Designing an antibody Fv against a helix-turn-helix protein

The target was a helix-turn-helix type 11 domain-containing protein from Bacteroidota.

Target sequence: MDELKPLDIAHRFIRRLHCESTGTRGELARHLGITPAWVNTYKNKIEELYKVNIQYCRKRETYFVSEDDRKKLPPPYLE

Starting Fv, numbered sequentially along each chain: VH: EVQLQQSGPELEKPGASVKISCMASGYTFTNYRMNWVKQSNGKSLEWIGNIYPGNDFKRYNQKFKDKATLTVDKSSSTAYMQLKSLTSEDSAVYYCARFVVLNFGGIDFAYWGQGTSVTVSS VL: DIVMTQSPATLSVTPGDRVSLSCRASQSDDIDVHWYQQKSHESPRLLIKYGESADIPSRFSGSGSGSDFTLSINSVEPEDVGVYYCQNDDSNSTTFGSGTKLEIK

The predicted pose of the binder on its target:
């Protein structure tokens, strides 16, 4: 159970990246059931795994990736 | 014990290139990003960029993207930074560093190399 | 870019004094701040991670949230002379404050 939780959290983060609808770090943390510091950890692990840059748009209050980087991420509902 | 051992001082002329090494020991080199930091005038600290040795993924501060090139040699657990087209503004102490990171095993501490002085004579 | 503003630039104290060093981030919600000490002719040394003391002398403590952060030394010792830096690090964008020099009168 606990070993599958990190994969589930990462996939839920990626799903929201595809939609460009994560919210602020604090809002995303609450949605994912983790602390804000853990959001940074998951961000780093996704970036390292897929070689993408996850950026934050303050105006839109969302994390996002470039169009080119989005192609490197798994599909939003792929297991 | 975590240690980052950097190469020795460099004295160069304008227009030259220099390559600084940083040999890591005491931890799994491929599991942590290696950062590079410039210290000017003995005080100002600027982040240059980092590299993830596990897959060679690199990130640069925009200010330094045309100045610095980061590489690693996994077999020797050594990170490198090359500075090109040197000017007097590149005269500084350069550090390699592993920054604080929160991992599943807890918070991993930061460690810095001893610094490498680069002097560019005018 | 996030600017980390440190104050004061220089702090002259007597051993035994209680001091506070300030670090302010220009933007960002939920800033994570780390503190370093750099003694003369040495590399920076981690003092405070995520605003909490660990594996350092108990006289050092960190506090703050949002955009305002403080490093406190409750009884300065002569070996504490050096420059103190705050750092915001999310591995995408790392910025350091300009430093506070701590010196003994």
């Amino acid at each position: 159970m606990d070993e599958l939780k990190p994969l589930d959290i990462a996939h839920r983060f990626i799903r929201r990246l595809h939609c460009e609808s994560t919210g602020t770090r604090g809002e995303l943390a609450r949605h994912l059931g983790i602390t804000p510091a853990w959001v940074n950890t998951y961000k780093n692990k996704i970036e390292e795994l897929y070689k993408v840059n996850i950026q934050y748009c303050r105006k839109r209050e969302t994390y996002f990736v470039s169009e080119d980087d989005r192609k490197k991420l798994p599909p939003p509902y792929l297991e | 014990e975590v240690q980052l051992q950097q190469s020795g001082p460099e004295l160069e002329k304008p227009g030259a290139s220099v390559k600084i090494s940083c040999m890591a020991s005491g931890y799994t080199f491929t599991n942590y990003r290696m950062n590079w930091v410039k210290q000017s005038n003995g005080k100002s600290l600027e982040w240059i960029g980092n590299i993830y040795p596990g897959n060679d993924f690199k990130r640069y501060n925009q200010k330094f993207k045309d100045k610095a090139t980061l590489t690693v040699d996994k077999s020797s657990s050594t990170a490198y930074m090359q500075l090109k087209s040197l000017t007097s503004e590149d005269s500084a102490v350069y550090y390699c560093a592993r920054f604080v990171v929160l991992n599943f095993g807890g918070i991993d501490f930061a460690y810095w190399g001893q610094g490498t002085s680069v002097t560019v004579s005018s | 870019d996030i600017v980390m503003t440190q104050s004061p630039a220089t702090l002259s104290v007597t051993p035994g004094d209680r001091v506070s060093l300030s670090c302010r981030a220009s933007q960002s919600d939920d800033i994570d701040v780390h503190w370093y000490q750099q003694k003369s002719h040495e590399s920076p040394r981690l003092l405070i991670k995520y605003g909490e003391s660990a594996d350092i002398p108990s006289r050092f403590s960190g506090s703050g949230s949002g955009s305002d952060f403080t490093l406190s030394i409750n009884s300065v010792e002569p070996e504490d002379v050096g420059v103190y830096y705050c750092q915001n690090d999310d591995s995408n964008s790392t910025t350091f404050g300009s430093g506070t020099k701590l010196e003994i009168k």

All structures and binding effects here were computed, so read them as predictions rather than measurements.

The first mutant was heavy-chain L102N + light-chain D90Q. L102, in CDR-H3, lay against target A37 and W38 and hydrogen-bonded through its backbone to target T41, while D90 in CDR-L3 had no steady partner. Computed binding went down sharply from the starting design, and the complex could not be modeled reliably. A polar amide may have suited that hydrophobic patch poorly, though the two replacements were not separated.

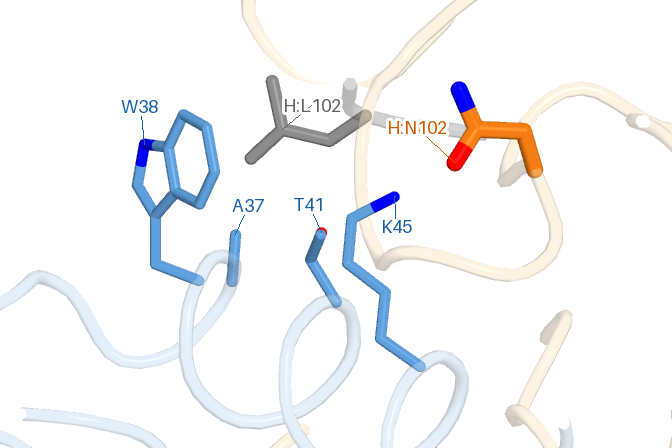
Heavy-chain L102N overlaid on the earlier pose, with the old side chain gray, the new one orange, and target A37, W38, T41 and K45 blue. These views use one predicted model apiece and draw its polar contacts as dashes; the description keeps to bonds found in a majority of the models.

Next came heavy-chain R33Y + light-chain N92K. R33 in CDR-H1 formed salt bridges with target E47 and E48, and N92 in CDR-L3 grazed target I54. This mutant scored far below the incumbent, still the starting design. Its placement was uncertain, but removing a positive charge beside the glutamates was a plausible cost.

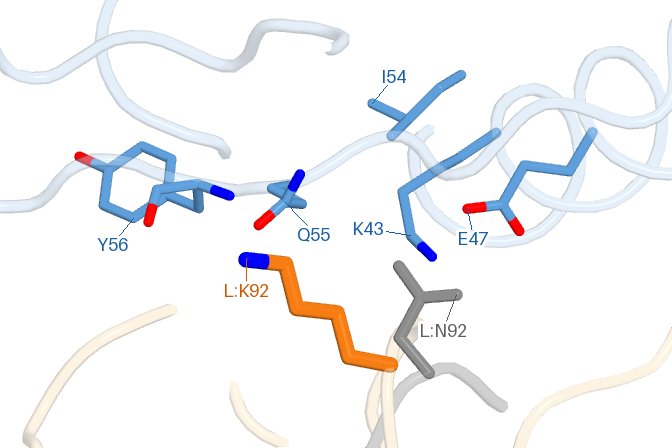
Light-chain N92K overlaid on the earlier pose, near target K43, E47 and I54.

Heavy-chain R59I + F104E changed two loops. R59 in CDR-H2 paired with target E47 and hydrogen-bonded to target N53, while F104 in CDR-H3 nestled among target P6, W38, Y42 and K45. The result was a much poorer predicted binder with no dependable pose. Losing the salt bridge, putting a carboxylate in a largely hydrophobic site, or both could have been responsible.

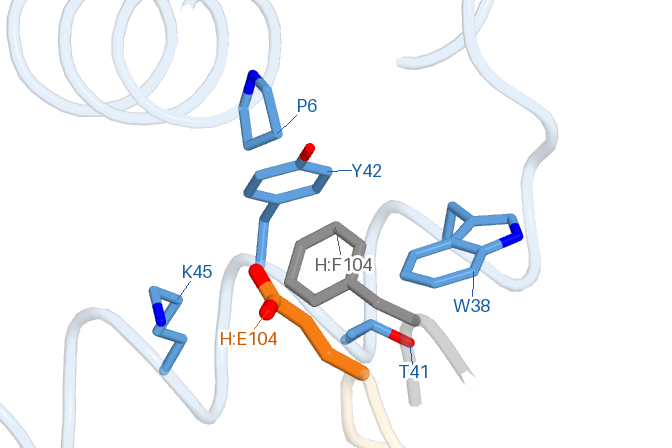
Heavy-chain F104E with target P6, W38, Y42 and K45.

In heavy-chain G54A + V101T, neither original residue, in CDR-H2 and CDR-H3 respectively, touched the target consistently. The pair was predicted to be very harmful, and no clear binding mode emerged. Direct contacts did not explain this, although altered loop shape might.

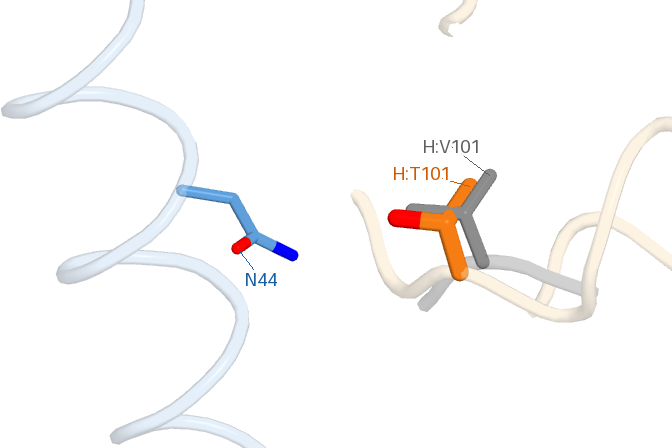
Heavy-chain V101T near target N44.

Heavy-chain L102I + light-chain Y50E replaced the leucine on target A37 and W38 and a CDR-L2 tyrosine that also leaned on A37. Computed binding went down. No trustworthy pose showed why, but different branching or a new charge could have spoiled the packing around that alanine.

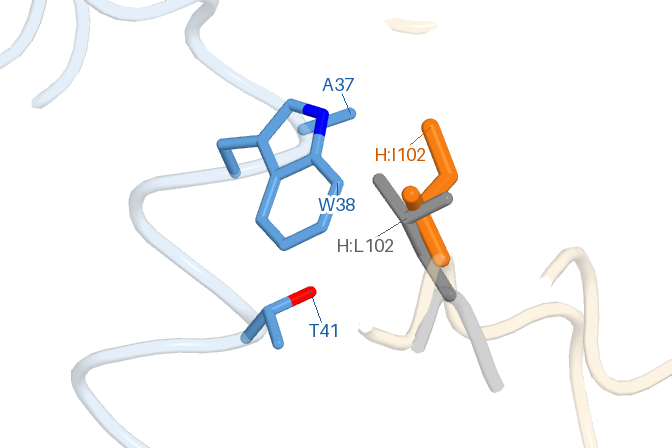
Heavy-chain L102I with target A37, W38 and T41.

Heavy-chain Y52F + light-chain Q27W involved a CDR-H2 tyrosine resting on target E48 and a CDR-L1 glutamine that just reached target R58. The mutant scored above the starting design and became the incumbent. F52 kept its contact and W27 lay against R58, while heavy-chain R33 and F57 gained packing on target N44 and E47, respectively. Tryptophan often pairs well with arginine, but neither replacement was tested alone.

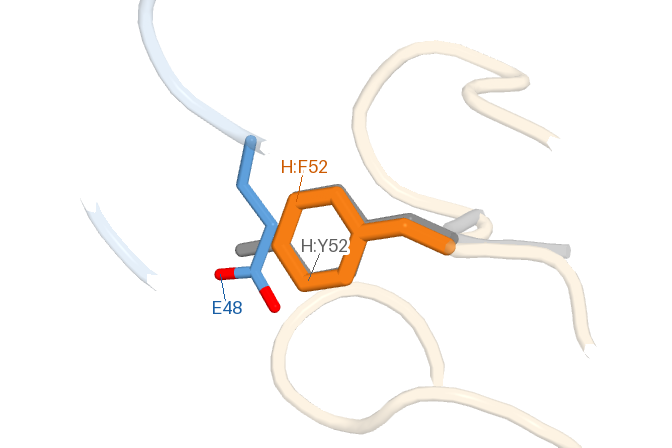
Heavy-chain Y52F beside target E48.

On that background, heavy-chain F109D + light-chain T94Y altered CDR-H3 and CDR-L3 residues with no lasting target contact. The combination was predicted to be helpful and was carried forward. Neither new side chain engaged the target, but light-chain S91 now packed against target N40 and hydrogen-bonded to target K43, suggesting an indirect effect on how the loops sat.

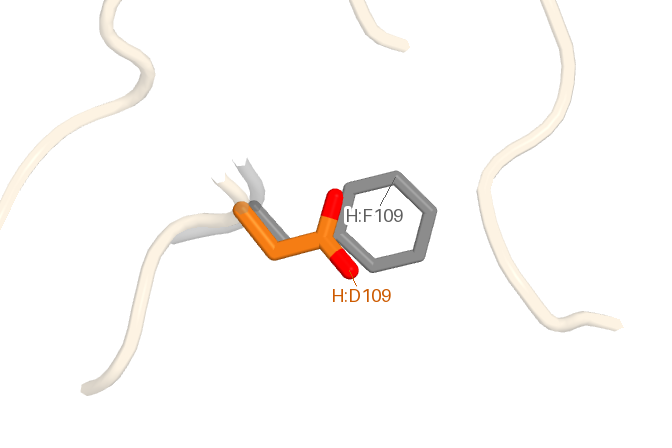
Heavy-chain F109D, with no target residue near enough to draw.

Heavy-chain L102F + light-chain S91N then changed that serine along with the leucine on target A37 and W38. Computed binding went down steeply. F102 kept the leucine's contacts and N91 still engaged target N40 and K43, but heavy-chain F104 lost target P6, and light-chain N92 lost its hydrogen bonds to target K43 and I54. The larger side chains may have displaced their neighbors.

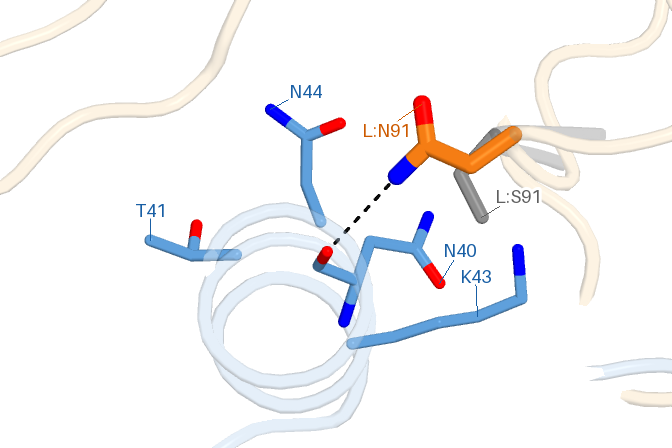
Light-chain S91N with target N40, T41, K43 and N44.

Heavy-chain F52Y + light-chain W27Q restored the original residues at the positions packing against target E48 and R58. This scored about level with the incumbent, which kept F52 and W27. Y52 still lay on E48, and Q27 hydrogen-bonded to R58. That bond may have stood in for the packing, and the earlier pair's advantage was no longer evident in this background.

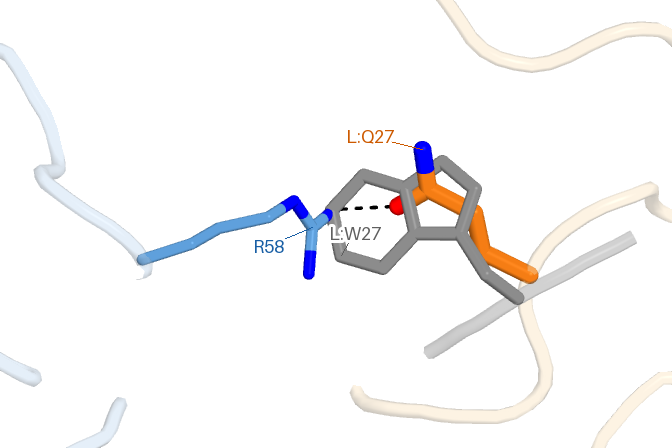
Light-chain W27Q beside target R58.

Heavy-chain L102H + light-chain I31L combined the leucine over target A37 and W38 with a CDR-L1 isoleucine that brushed target R25. It was a poorer predicted binder. H102 retained the old contacts and added a hydrogen bond to target T41, while L31 still only skimmed R25. Heavy-chain F104 gained contact with T41 but lost target P6, so the extra bond may have come at the expense of neighboring packing.

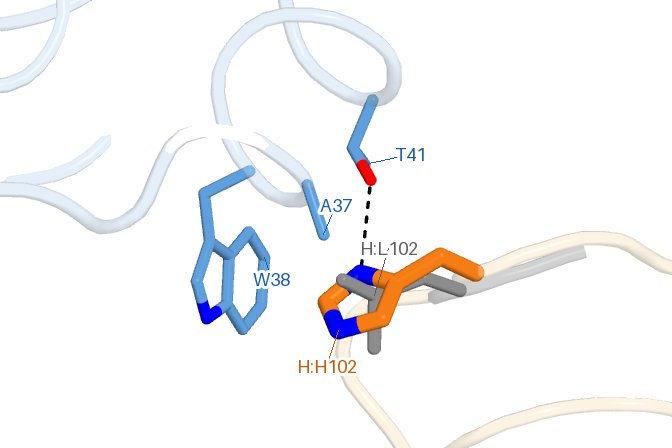
Heavy-chain L102H with target A37, W38 and T41.

Heavy-chain K58I replaced a CDR-H2 lysine with no regular target partner. It was predicted to be harmless but was not kept. Isoleucine made no steady contact either, which probably explained the indifference.

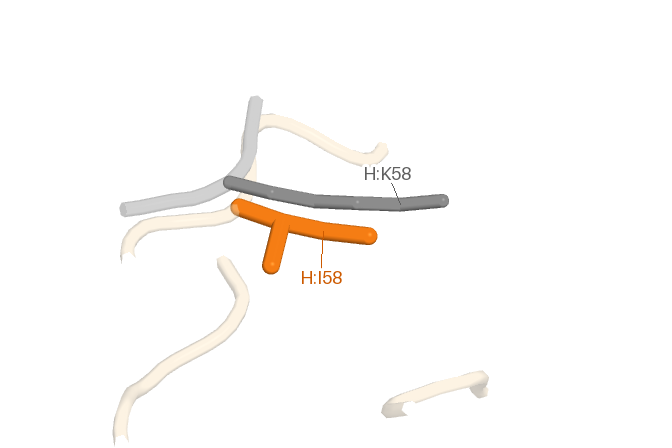
Heavy-chain K58I, with no target residue in drawing range.

Heavy-chain N55V replaced a CDR-H2 asparagine that hydrogen-bonded to the backbone of target E48 and met target K51 through packing and its own backbone. Computed binding hardly moved, and the incumbent stayed. Valine lost the E48 bond but preserved the K51 contacts, suggesting that the amide was dispensable.

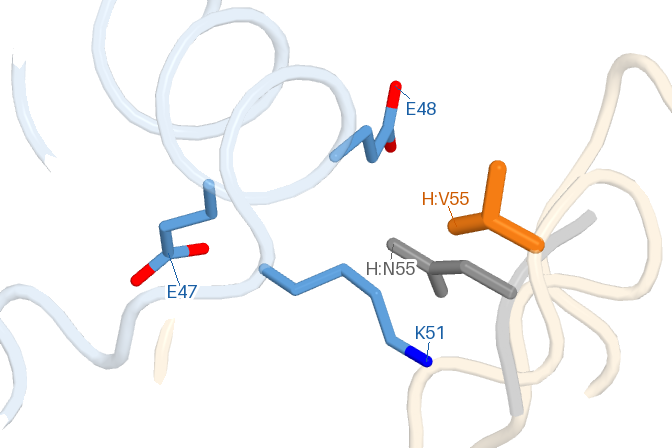
Heavy-chain N55V with target E47, E48 and K51.

Heavy-chain N103F + F104V moved the aromatic ring one place along CDR-H3. N103 had hydrogen-bonded to target K45, and F104 had sat among target P6, W38, Y42 and K45. The mutant scored far below the incumbent. Both new residues merely grazed W38, and heavy-chain L102 lost its backbone bond to target T41. A ring next door apparently could not substitute for one at 104.

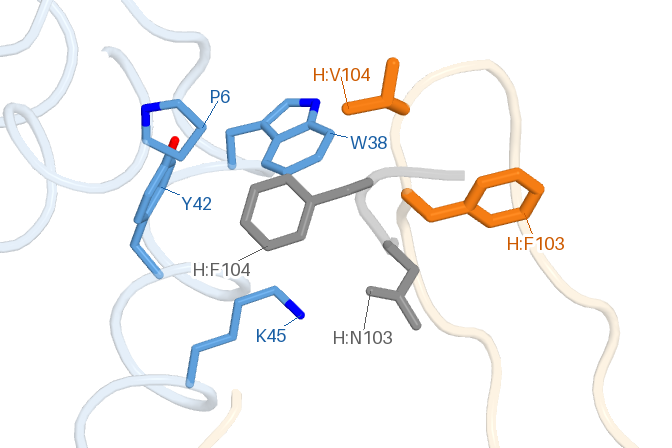
Heavy-chain N103F + F104V with target P6, W38, Y42 and K45.

Heavy-chain V101T + L102R changed the valine without a steady partner and the leucine on target A37 and W38. This was predicted to be harmful. T101 stayed unengaged, and R102 kept both the packing and the backbone bond to target T41, so the contacts offered no clear explanation.

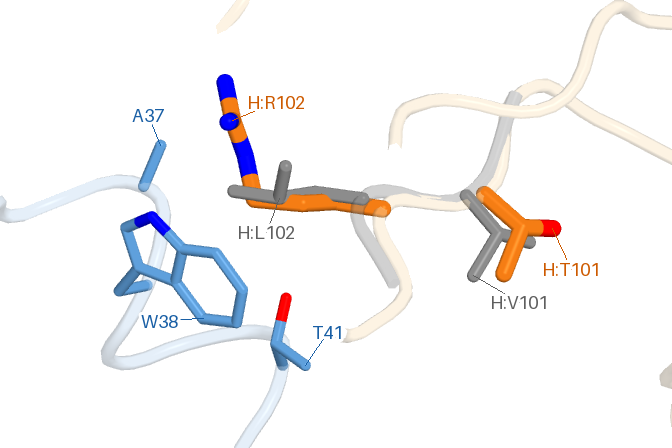
Heavy-chain V101T + L102R with target A37, W38 and T41.

Heavy-chain F57G + L102G removed two side chains. F57 in CDR-H2 then lay against target E47, V52 and N53, and L102 covered target A37 and W38. Computed binding went down a long way, leaving no reliable pose. Lost packing and more flexible loops were both plausible causes.

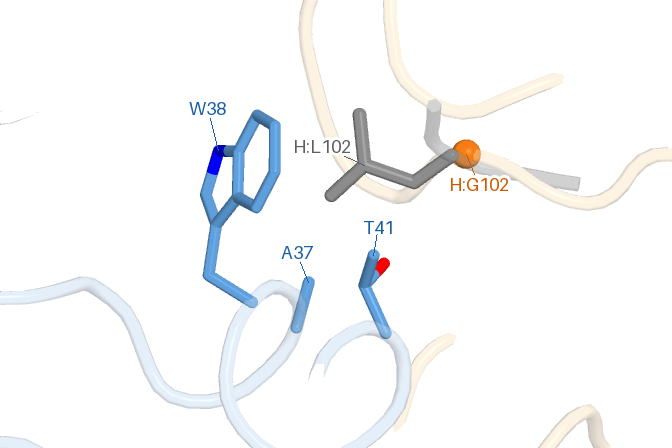
Heavy-chain L102G overlaid on the earlier pose, with target A37, W38 and T41.

Heavy-chain R33K + R59K exchanged the arginines that formed salt bridges with target E47. R33 also engaged target E48 and N44, while R59 bonded to target N53 and sat near the like-charged target K43. The mutant was an about equally good predicted binder and was not adopted. Both lysines paired with E47. K33 hydrogen-bonded to N44 but only packed against E48, K59 lost the N53 bond, and light-chain D89 gained a backbone bond to target N40. Positive charge near E47 seemed to matter more than which residue supplied it.

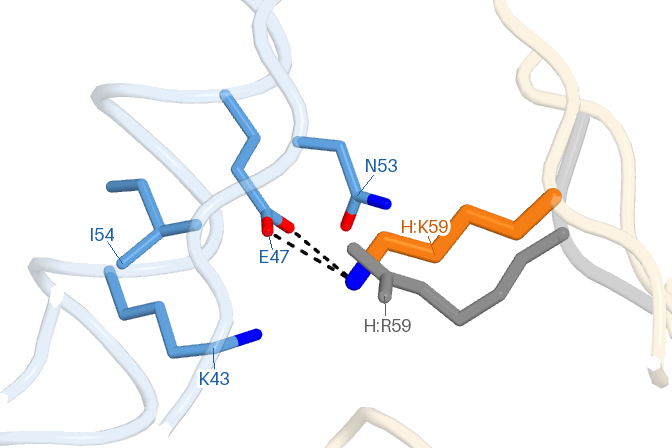
Heavy-chain R59K with target K43, E47, N53 and I54.

Light-chain I31W replaced the CDR-L1 isoleucine at the edge of target R25. Computed binding went up, and the replacement was kept. W31 packed against R25, light-chain D29 gained hydrogen bonds to target T24 and the R25 backbone, and heavy-chain R33 gained one to the backbone of target N44. Light-chain D30 and D32 lost their salt bridges to R25, and D32 its bond to target N40. The broad ring against arginine, together with the new hydrogen bonds, apparently outweighed those losses.

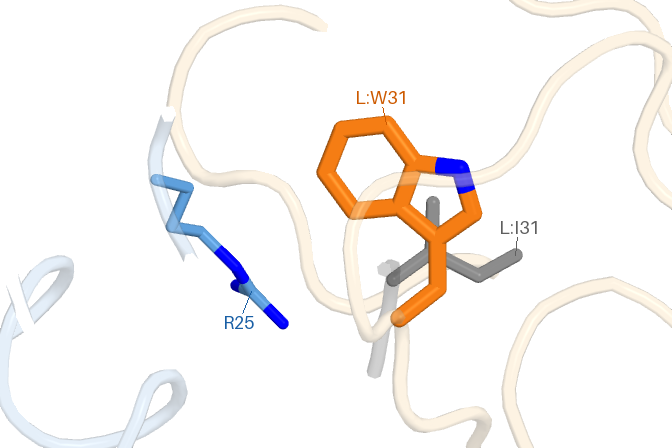
Light-chain I31W beside target R25.

That mutant was the best overall and a far better predicted binder than the start. It carried heavy-chain Y52F + F109D and light-chain Q27W + I31W + T94Y.

Final sequence: VH: EVQLQQSGPELEKPGASVKISCMASGYTFTNYRMNWVKQSNGKSLEWIGNIFPGNDFKRYNQKFKDKATLTVDKSSSTAYMQLKSLTSEDSAVYYCARFVVLNFGGIDDAYWGQGTSVTVSS VL: DIVMTQSPATLSVTPGDRVSLSCRASWSDDWDVHWYQQKSHESPRLLIKYGESADIPSRFSGSGSGSDFTLSINSVEPEDVGVYYCQNDDSNSYTFGSGTKLEIK

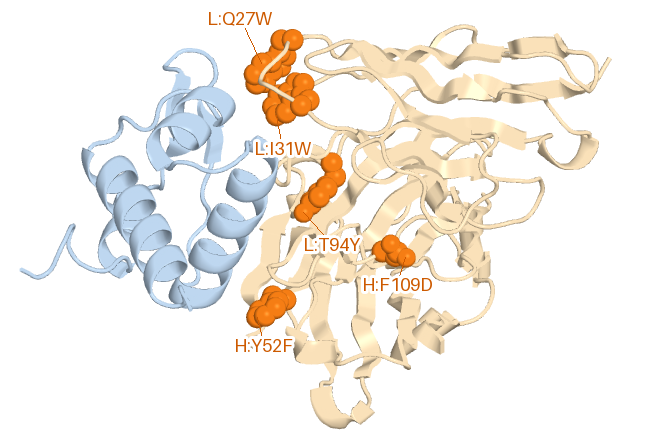
The final complex, with the target pale blue, the binder pale orange and the side chains changed from the start as orange spheres.

For this target, the predictions favored a hydrophobic pair in CDR-H3: heavy-chain L102 on target A37 and W38, and heavy-chain F104 among target P6, W38, Y42 and K45. Every mutant altering either scored lower, although each carried a second replacement. They also favored positive charge at heavy-chain 33 and 59 facing target E47 and E48, with arginine or lysine serving. Nearby, heavy-chain F57 and either phenylalanine or tyrosine at 52 supplied packing, while 55 and 58 tolerated aliphatic residues.

On the light chain, the clearest predicted gain came from tryptophan at 31 against target R25. Light-chain S91 and N92 offered compact polar side chains around target N40 and K43, and light-chain 27 could meet target R58 with tryptophan or glutamine. The models argued against removing the heavy chain's positive anchors, shrinking or charging its hydrophobic ones, or adding bulk that unsettles neighboring contacts. Loop positions without target contacts also deserved care, since replacements there moved computed binding in both directions.